Designing a minibinder for a Lactobacillaceae ribosomal-domain protein

A lone phenylalanine supplies the only aromatic ring at this site, on a helical surface of leucines and glycines bordered by lysines and arginines. The target is a ribosomal protein eL8/eL30/eS12/Gadd45 domain-containing protein from Lactobacillaceae, and its partner is a 77-residue minibinder.

Target sequence: MTIQPAQEKKILGLLGLAQRARQLTTGEELVVAGLSKKQITLVFLASDTGVNTQKKIKDKANFNHIPVVEIFTTQQLTQAIGQPRKVIGVNDPGFAKGMVSLMR

Starting binder: GKLSIHIAFEYDDPTVAYILFLPDGNEEPVEIKVKNVSRKTIKENLKEIVAQQPEETRKRIERLFEKYKDNIEINIH

This is the structural model for those sequences.
Amino acid sequence: MTIQPAQEKKILGLLGLAQRARQLTTGEELVVAGLSKKQITLVFLASDTGVNTQKKIKDKANFNHIPVVEIFTTQQLTQAIGQPRKVIGVNDPGFAKGMVSLMR
Amino acid sequence: GKLSIHIAFEYDDPTVAYILFLPDGNEEPVEIKVKNVSRKTIKENLKEIVAQQPEETRKRIERLFEKYKDNIEINIH
Repeated sequence: MTIQPAQEKKILGLLGLAQRARQLTTGEELVVAGLSKKQITLVFLASDTGVNTQKKIKDKANFNHIPVVEIFTTQQLTQAIGQPRKVIGVNDPGFAKGMVSLMR
Repeated sequence: GKLSIHIAFEYDDPTVAYILFLPDGNEEPVEIKVKNVSRKTIKENLKEIVAQQPEETRKRIERLFEKYKDNIEINIH
């Protein structure tokens, strides 16, 4: 999948907007819990995350039928939401749909 | 292409919103923070809200409206 730099900037812009609106669940532990509670509609998993965490998050998301986006590094995600995170859950389905549409 | 407009309200204050203007093209996105707004009326008041922005920001947004005028999508979150 090839995402152009302009589209990447827009997806990251939406992440920042969602963070300001408190529509993100951030951090591995909270995202795992949120997936179980059906509070998460899309997961961002940093491309440089360790393989054990990758498997844990992907298995949990897949079990709950939630897409996982792995195209951004920790640095990119951190800059977008203003705090260091490798795992980010998007709570609002409208935000999730908007982000996904930019990846096609 | 289209211009996708995303509106999100402050978690603790439903009268404060952030509006993100996302063109499909290579133009830079524009984001504004607006106060004294309402989820119920913000969509119909959008052009007035933009008209009240500082000149540089207003002109940037108006150029996007002109370029994408037949293909604008508004998303309220």

All structures and changes in binding described here come from computation, not measurement. Each mutant is made from the best binder so far, called the reference, and compared with it. Residues belong to the binder unless marked as the target's.

Mutant 1. His6, on strand 1, rests against target Leu14, and Glu31, on strand 3, forms a salt bridge with target Arg20. Does the His6Met, Glu31Asp mutant gain or lose affinity? Result: It loses much of its predicted affinity. Met6 still meets target Leu14, but Asp31 has no lasting contact. The shorter acid probably cannot reach the arginine, though either mutation may contribute to the loss.

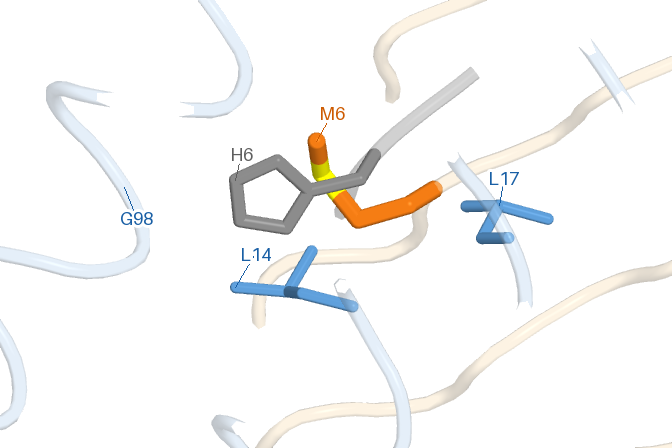
His6Met beside target Leu14, Leu17 and Gly98, with the old side chain gray, the new one orange and target residues blue. Dashes in these pictures mark polar contacts in a single prediction; a bond that most other predictions lack is treated as absent in the text.

Mutant 2. In the loops, Pro29 touches target Lys9, while the terminal His77 hydrogen-bonds to target Asp92 and lies against target Gly94 and Phe95. Do Pro29Tyr and His77Leu leave binding unchanged? Result: No, predicted binding goes down. Tyr29 adds target Lys10, but Leu77 keeps only target Phe95, and Glu28 loses its salt bridge to target Lys9. The lost polar contacts may outweigh the added packing.

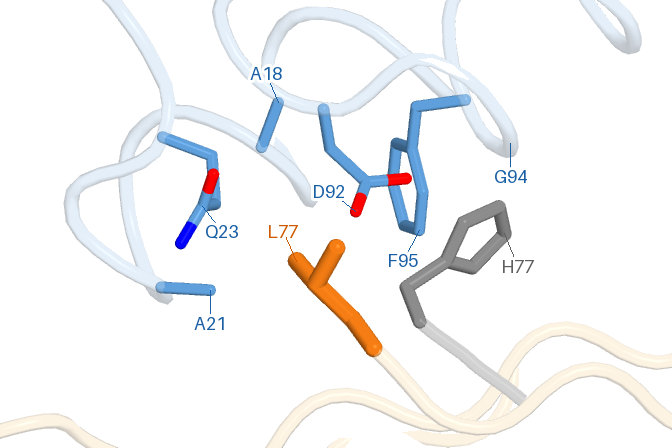
His77Leu with target Ala18, Ala21, Gln23, Asp92, Gly94 and Phe95.

Mutant 3. Leu22, on strand 2, sits against target Lys10 and Leu14. Does Leu22Ile disrupt association? Result: No, modelled association is promoted, and this mutant becomes the reference. Ile22 keeps both contacts and adds target Leu102. Branching closer to the backbone seems to suit this hydrophobic patch.

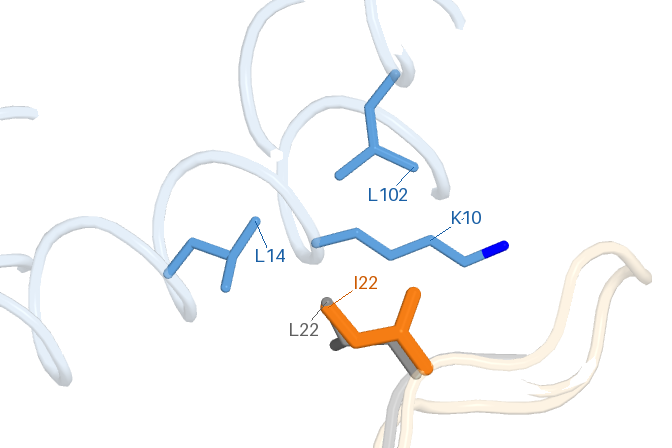
Leu22Ile with target Lys10, Leu14 and Leu102.

Mutant 4. Tyr18, on strand 2, lies across target Leu17 and Arg20, and His77 bonds to target Asp92. Do Tyr18Gln and His77Ile improve complementarity? Result: No, computed binding worsens greatly. Both new side chains keep the old packing partners, but isoleucine cannot make the hydrogen bond. That loss and the removal of tyrosine's broad ring are both plausible causes.

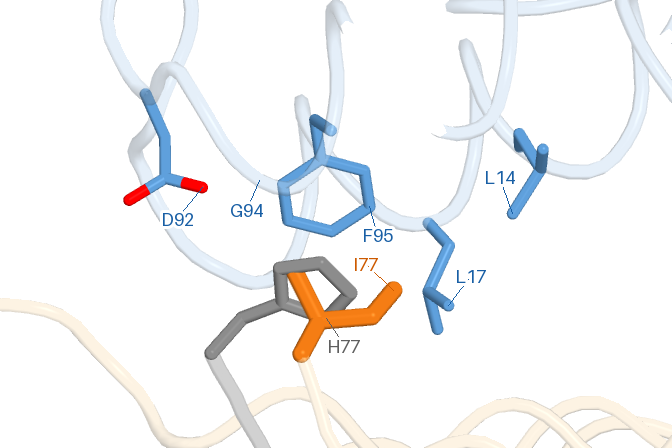
His77Ile with target Leu14, Leu17, Asp92, Gly94 and Phe95.

Mutant 5. His77 contacts target Asp92, Gly94 and Phe95. Does His77Gln alone raise or lower affinity? Result: It lowers predicted affinity. Gln77 retains only target Phe95. Glutamine can donate hydrogen bonds, yet makes none to the aspartate here, suggesting that histidine's rigid ring helps position the donor while also packing.

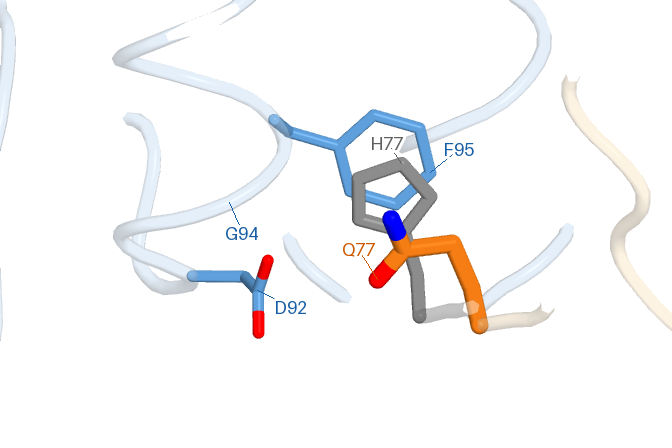
His77Gln with target Asp92, Gly94 and Phe95.

Mutant 6. Loop residue Asp24 only grazes target Lys10, while His77 has its bond to target Asp92. Do Asp24Glu and His77Arg leave binding unchanged? Result: Yes, predicted binding is about the same, and the reference stays. Glu24 brushes target Gln7 and Lys10. Arg77 preserves the packing and bonds to the backbone of target Gly94 instead, which may compensate here, unless the two mutations offset each other.

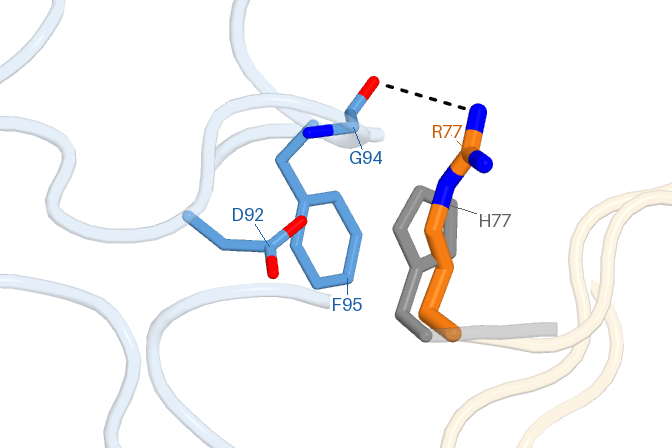
His77Arg with target Asp92, Gly94 and Phe95.

Mutant 7. Ala8, on strand 1, nestles against target Leu17 and Phe95. Does Ala8Gly disrupt association? Result: Yes, modelled association is severely disrupted. Gly8 hardly reaches target Leu17, and Leu20 loses its contact with that residue. Removing the methyl group probably leaves a cavity, and glycine's flexibility may also loosen the strand.

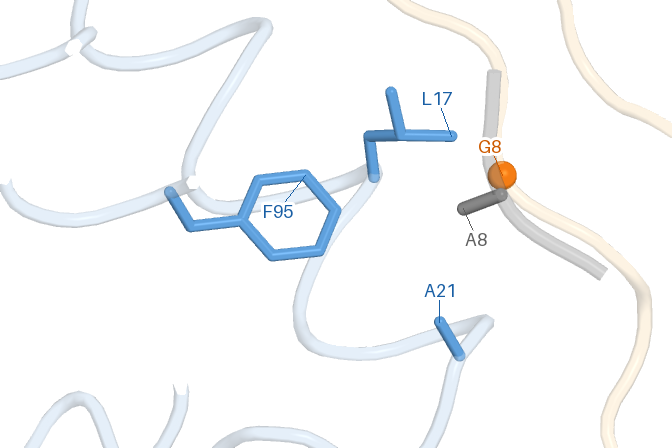
Ala8Gly with target Leu17, Ala21 and Phe95.

Mutant 8. Tyr18 covers target Leu17 and Arg20, and His77 engages target Asp92, Gly94 and Phe95. Do Tyr18Gln and His77Gln improve the fit? Result: No, computed binding is far worse. Gln18 keeps both neighbors, while Gln77 holds only target Phe95. The drop exceeds that of His77Gln alone, so glutamine at 18 likely carries its own cost.

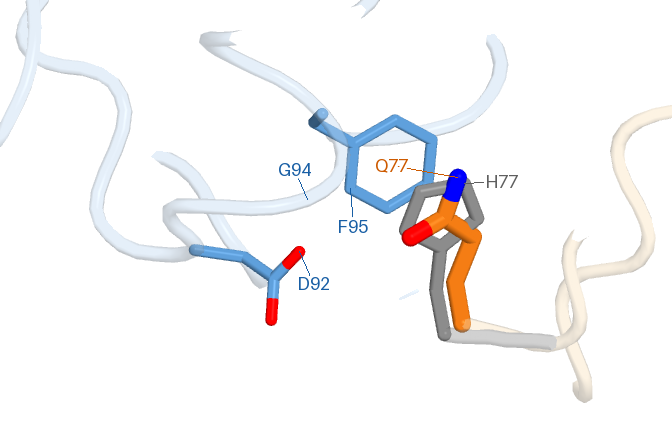
His77Gln near target Asp92, Gly94 and Phe95.

Mutant 9. On strand 2, Leu20 contacts target Gly13, Leu14 and Leu17, and Ile22 contacts target Lys10, Leu14 and Leu102. Is affinity gained or lost with Leu20Lys and Ile22Leu? Result: Predicted affinity falls sharply. The pair loses all three target leucines, and Lys20 brings a positive charge near target Arg20. Lost hydrophobic packing and repulsion probably add to the cost of undoing the isoleucine.

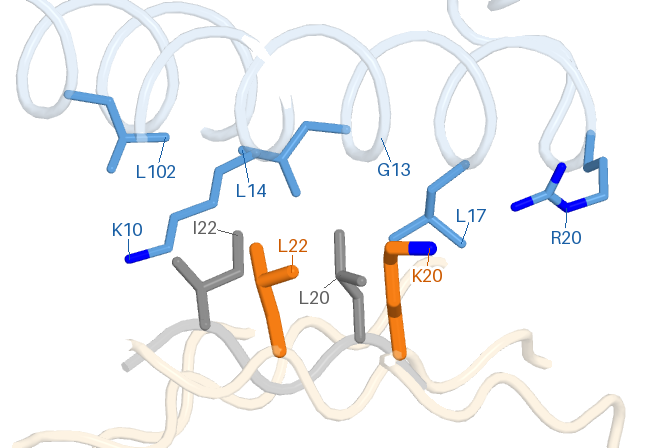
Leu20Lys and Ile22Leu with target Lys10, Gly13, Leu14, Leu17, Arg20 and Leu102.

Mutant 10. Loop residue Tyr11 leans on target Arg22, and Glu31 pairs with target Arg20. Is binding unchanged by Tyr11Asn and Glu31Met? Result: No, predicted binding drops steeply. Asn11 still touches target Arg22, while Met31 trades the salt bridge for target Leu17, which Tyr18 no longer contacts. The missing ring, the missing charge or both could be responsible.

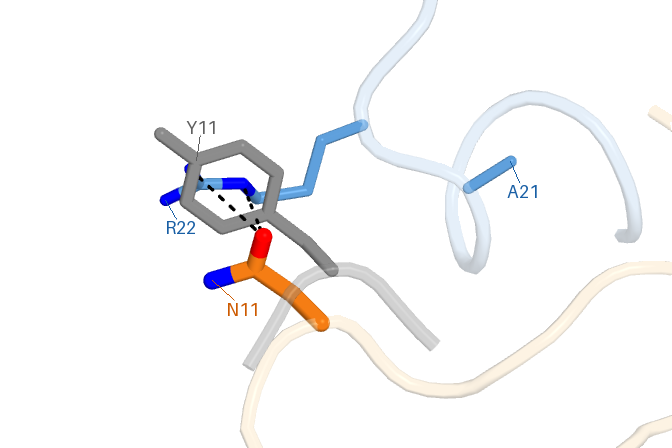
Tyr11Asn with target Ala21 and Arg22.

Mutant 11. His6 touches only target Leu14. Does His6Trp disturb association? Result: No, modelled association is essentially unaffected, and histidine stays. Trp6 spreads over target Leu14, Leu17, Gly94, Phe95 and Gly98, but Leu20 loses target Leu17. The larger ring may gain about as much as it displaces.

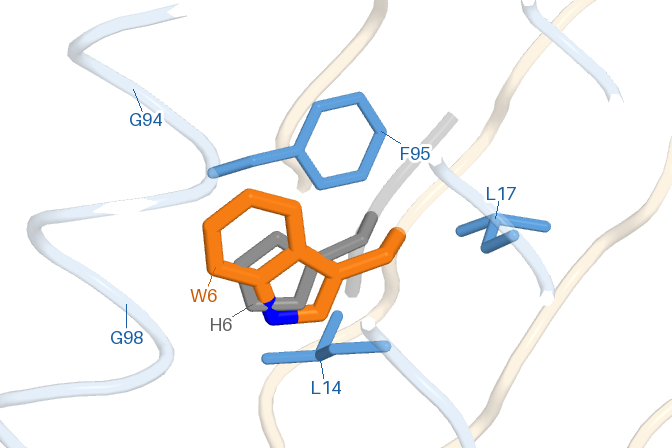
His6Trp with target Leu14, Leu17, Gly94, Phe95 and Gly98.

Mutant 12. Ile22 meets target Lys10, Leu14 and Leu102. Does Ile22Val improve complementarity? Result: No, computed binding is about unchanged, so isoleucine remains. Val22 gives up target Leu14 but keeps the other two. Both residues branch at the beta carbon, suggesting that shape matters more than size here.

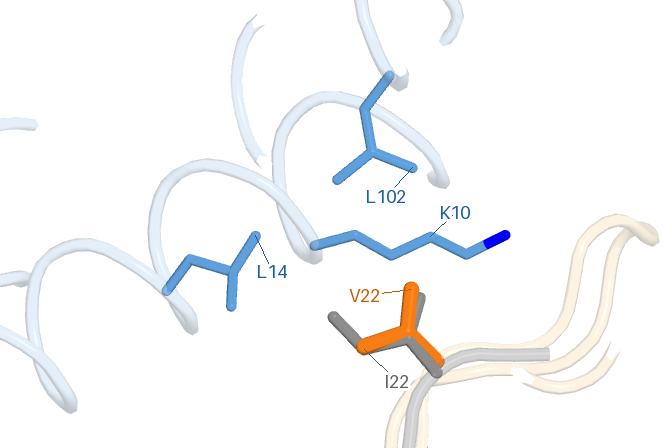
Ile22Val with target Lys10, Leu14 and Leu102.

Mutant 13. His6 and Ile22 share target Leu14, and Ile22 also reaches target Lys10 and Leu102. Does the His6Phe, Ile22Leu mutant gain or lose affinity? Result: A large loss is predicted. Phe6 adds no partners, and Leu22 misses target Leu102. This agrees with leucine's earlier showing, although the phenylalanine may share the blame.

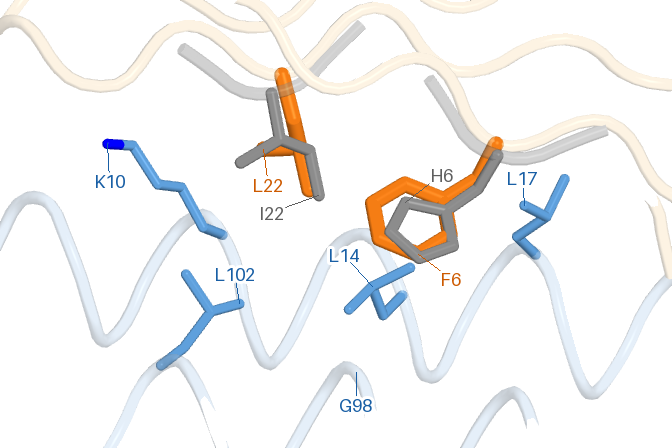
Ile22Leu and His6Phe with target Lys10, Leu14, Leu17, Gly98 and Leu102.

Mutant 14. Tyr18 rests on target Leu17 and Arg20, and loop residue Glu28 forms a salt bridge with target Lys9. Do Tyr18Arg and Glu28Leu leave binding unchanged? Result: No, predicted binding goes up, and this mutant becomes the reference. Leu28 lies against target Ala6 and Lys9. Arg18 keeps tyrosine's partners despite the like charge of target Arg20, which loses its bridge to Glu31. Tyr11 gains a backbone hydrogen bond with that target arginine and contact with target Ala21, and Glu27 gains a backbone hydrogen bond to target Lys10. These additions apparently outweigh the electrostatic costs, but neither mutation is tested alone.

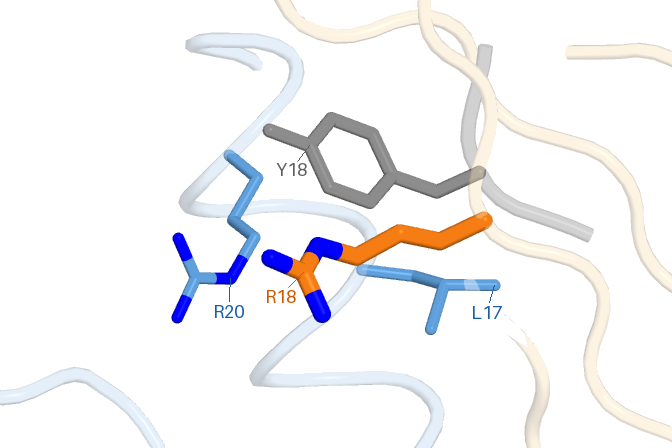
Tyr18Arg with target Leu17 and Arg20.

Mutant 15. His77 now hydrogen-bonds to both target Asp92 and the backbone of target Phe95. Does His77Arg disrupt association? Result: Yes, modelled association is strongly disrupted. Arg77 replaces those bonds with one to the backbone of target Gly94, and Tyr11 loses target Ala21. Compared with mutant 6, histidine may have more to lose in this reference, or Asp24Glu may have masked the cost there.

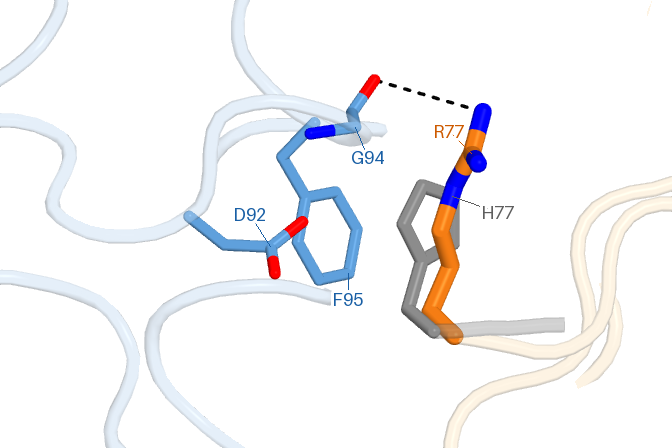
His77Arg near target Asp92, Gly94 and Phe95.

Mutant 16. Asp24 makes only glancing contact with target Lys10. Does Asp24Leu improve the fit? Result: No, computed binding worsens. Leu24 merely skims target Gln7 and Lys10, so the contacts do not explain the decline. An acid may suit an exposed loop near the target's lysines.

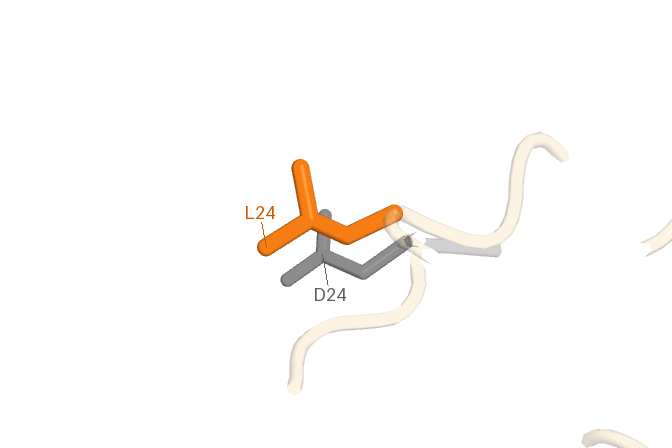
Asp24Leu, with no target residue close enough to draw.

Mutant 17. His6 touches target Leu14, and Arg18 lies on target Leu17 and Arg20. Is affinity gained or lost with His6Trp and Arg18Tyr? Result: Neither is predicted, and the reference stays. Trp6 adds target Gly94, Phe95 and Gly98, Glu31 regains its salt bridge, and Tyr11 loses target Ala21. Since His6Trp alone is neutral in mutant 11, tyrosine and arginine may be comparable at 18, pointing indirectly to Leu28 for the gain in mutant 14.

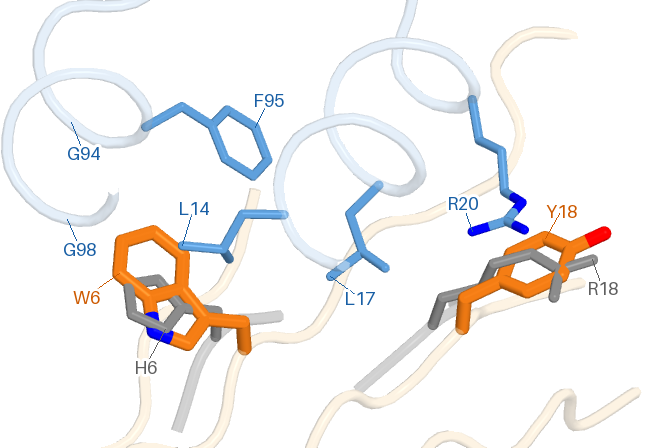
His6Trp and Arg18Tyr with target Leu14, Leu17, Arg20, Gly94, Phe95 and Gly98.

The best design overall is mutant 14, carrying Leu22Ile, Tyr18Arg and Glu28Leu. Its predicted binding is far better than the starting binder's, and its interface is modelled with confidence.

Final binder: GKLSIHIAFEYDDPTVARILFIPDGNELPVEIKVKNVSRKTIKENLKEIVAQQPEETRKRIERLFEKYKDNIEINIH

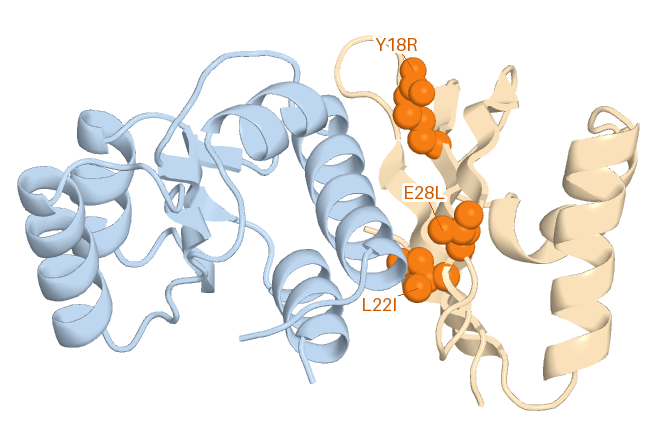
The final complex, with the target pale blue, the binder pale orange and side chains that differ from the start as orange spheres.

Against this target, the predictions favor a hydrophobic strand face over target Leu14, Leu17 and Leu102: alanine at 8, leucine at 20, and beta-branched isoleucine or valine at 22. They also favor histidine at 77, which combines a hydrogen bond to target Asp92 with packing against target Gly94 and Phe95. Around this core, on evidence mostly from paired mutations, they favor tyrosine at 11, tyrosine or arginine at 18, an acid at 24, leucine at 28 and glutamate at 31, although the salt bridge from 31 appears dispensable.

The predictions count against glycine at 8, leucine at 22 or 24 and replacing His77, and probably against glutamine at 18 and lysine at 20. Tryptophan at 6 is tolerated, but its wider contact brings no predicted gain.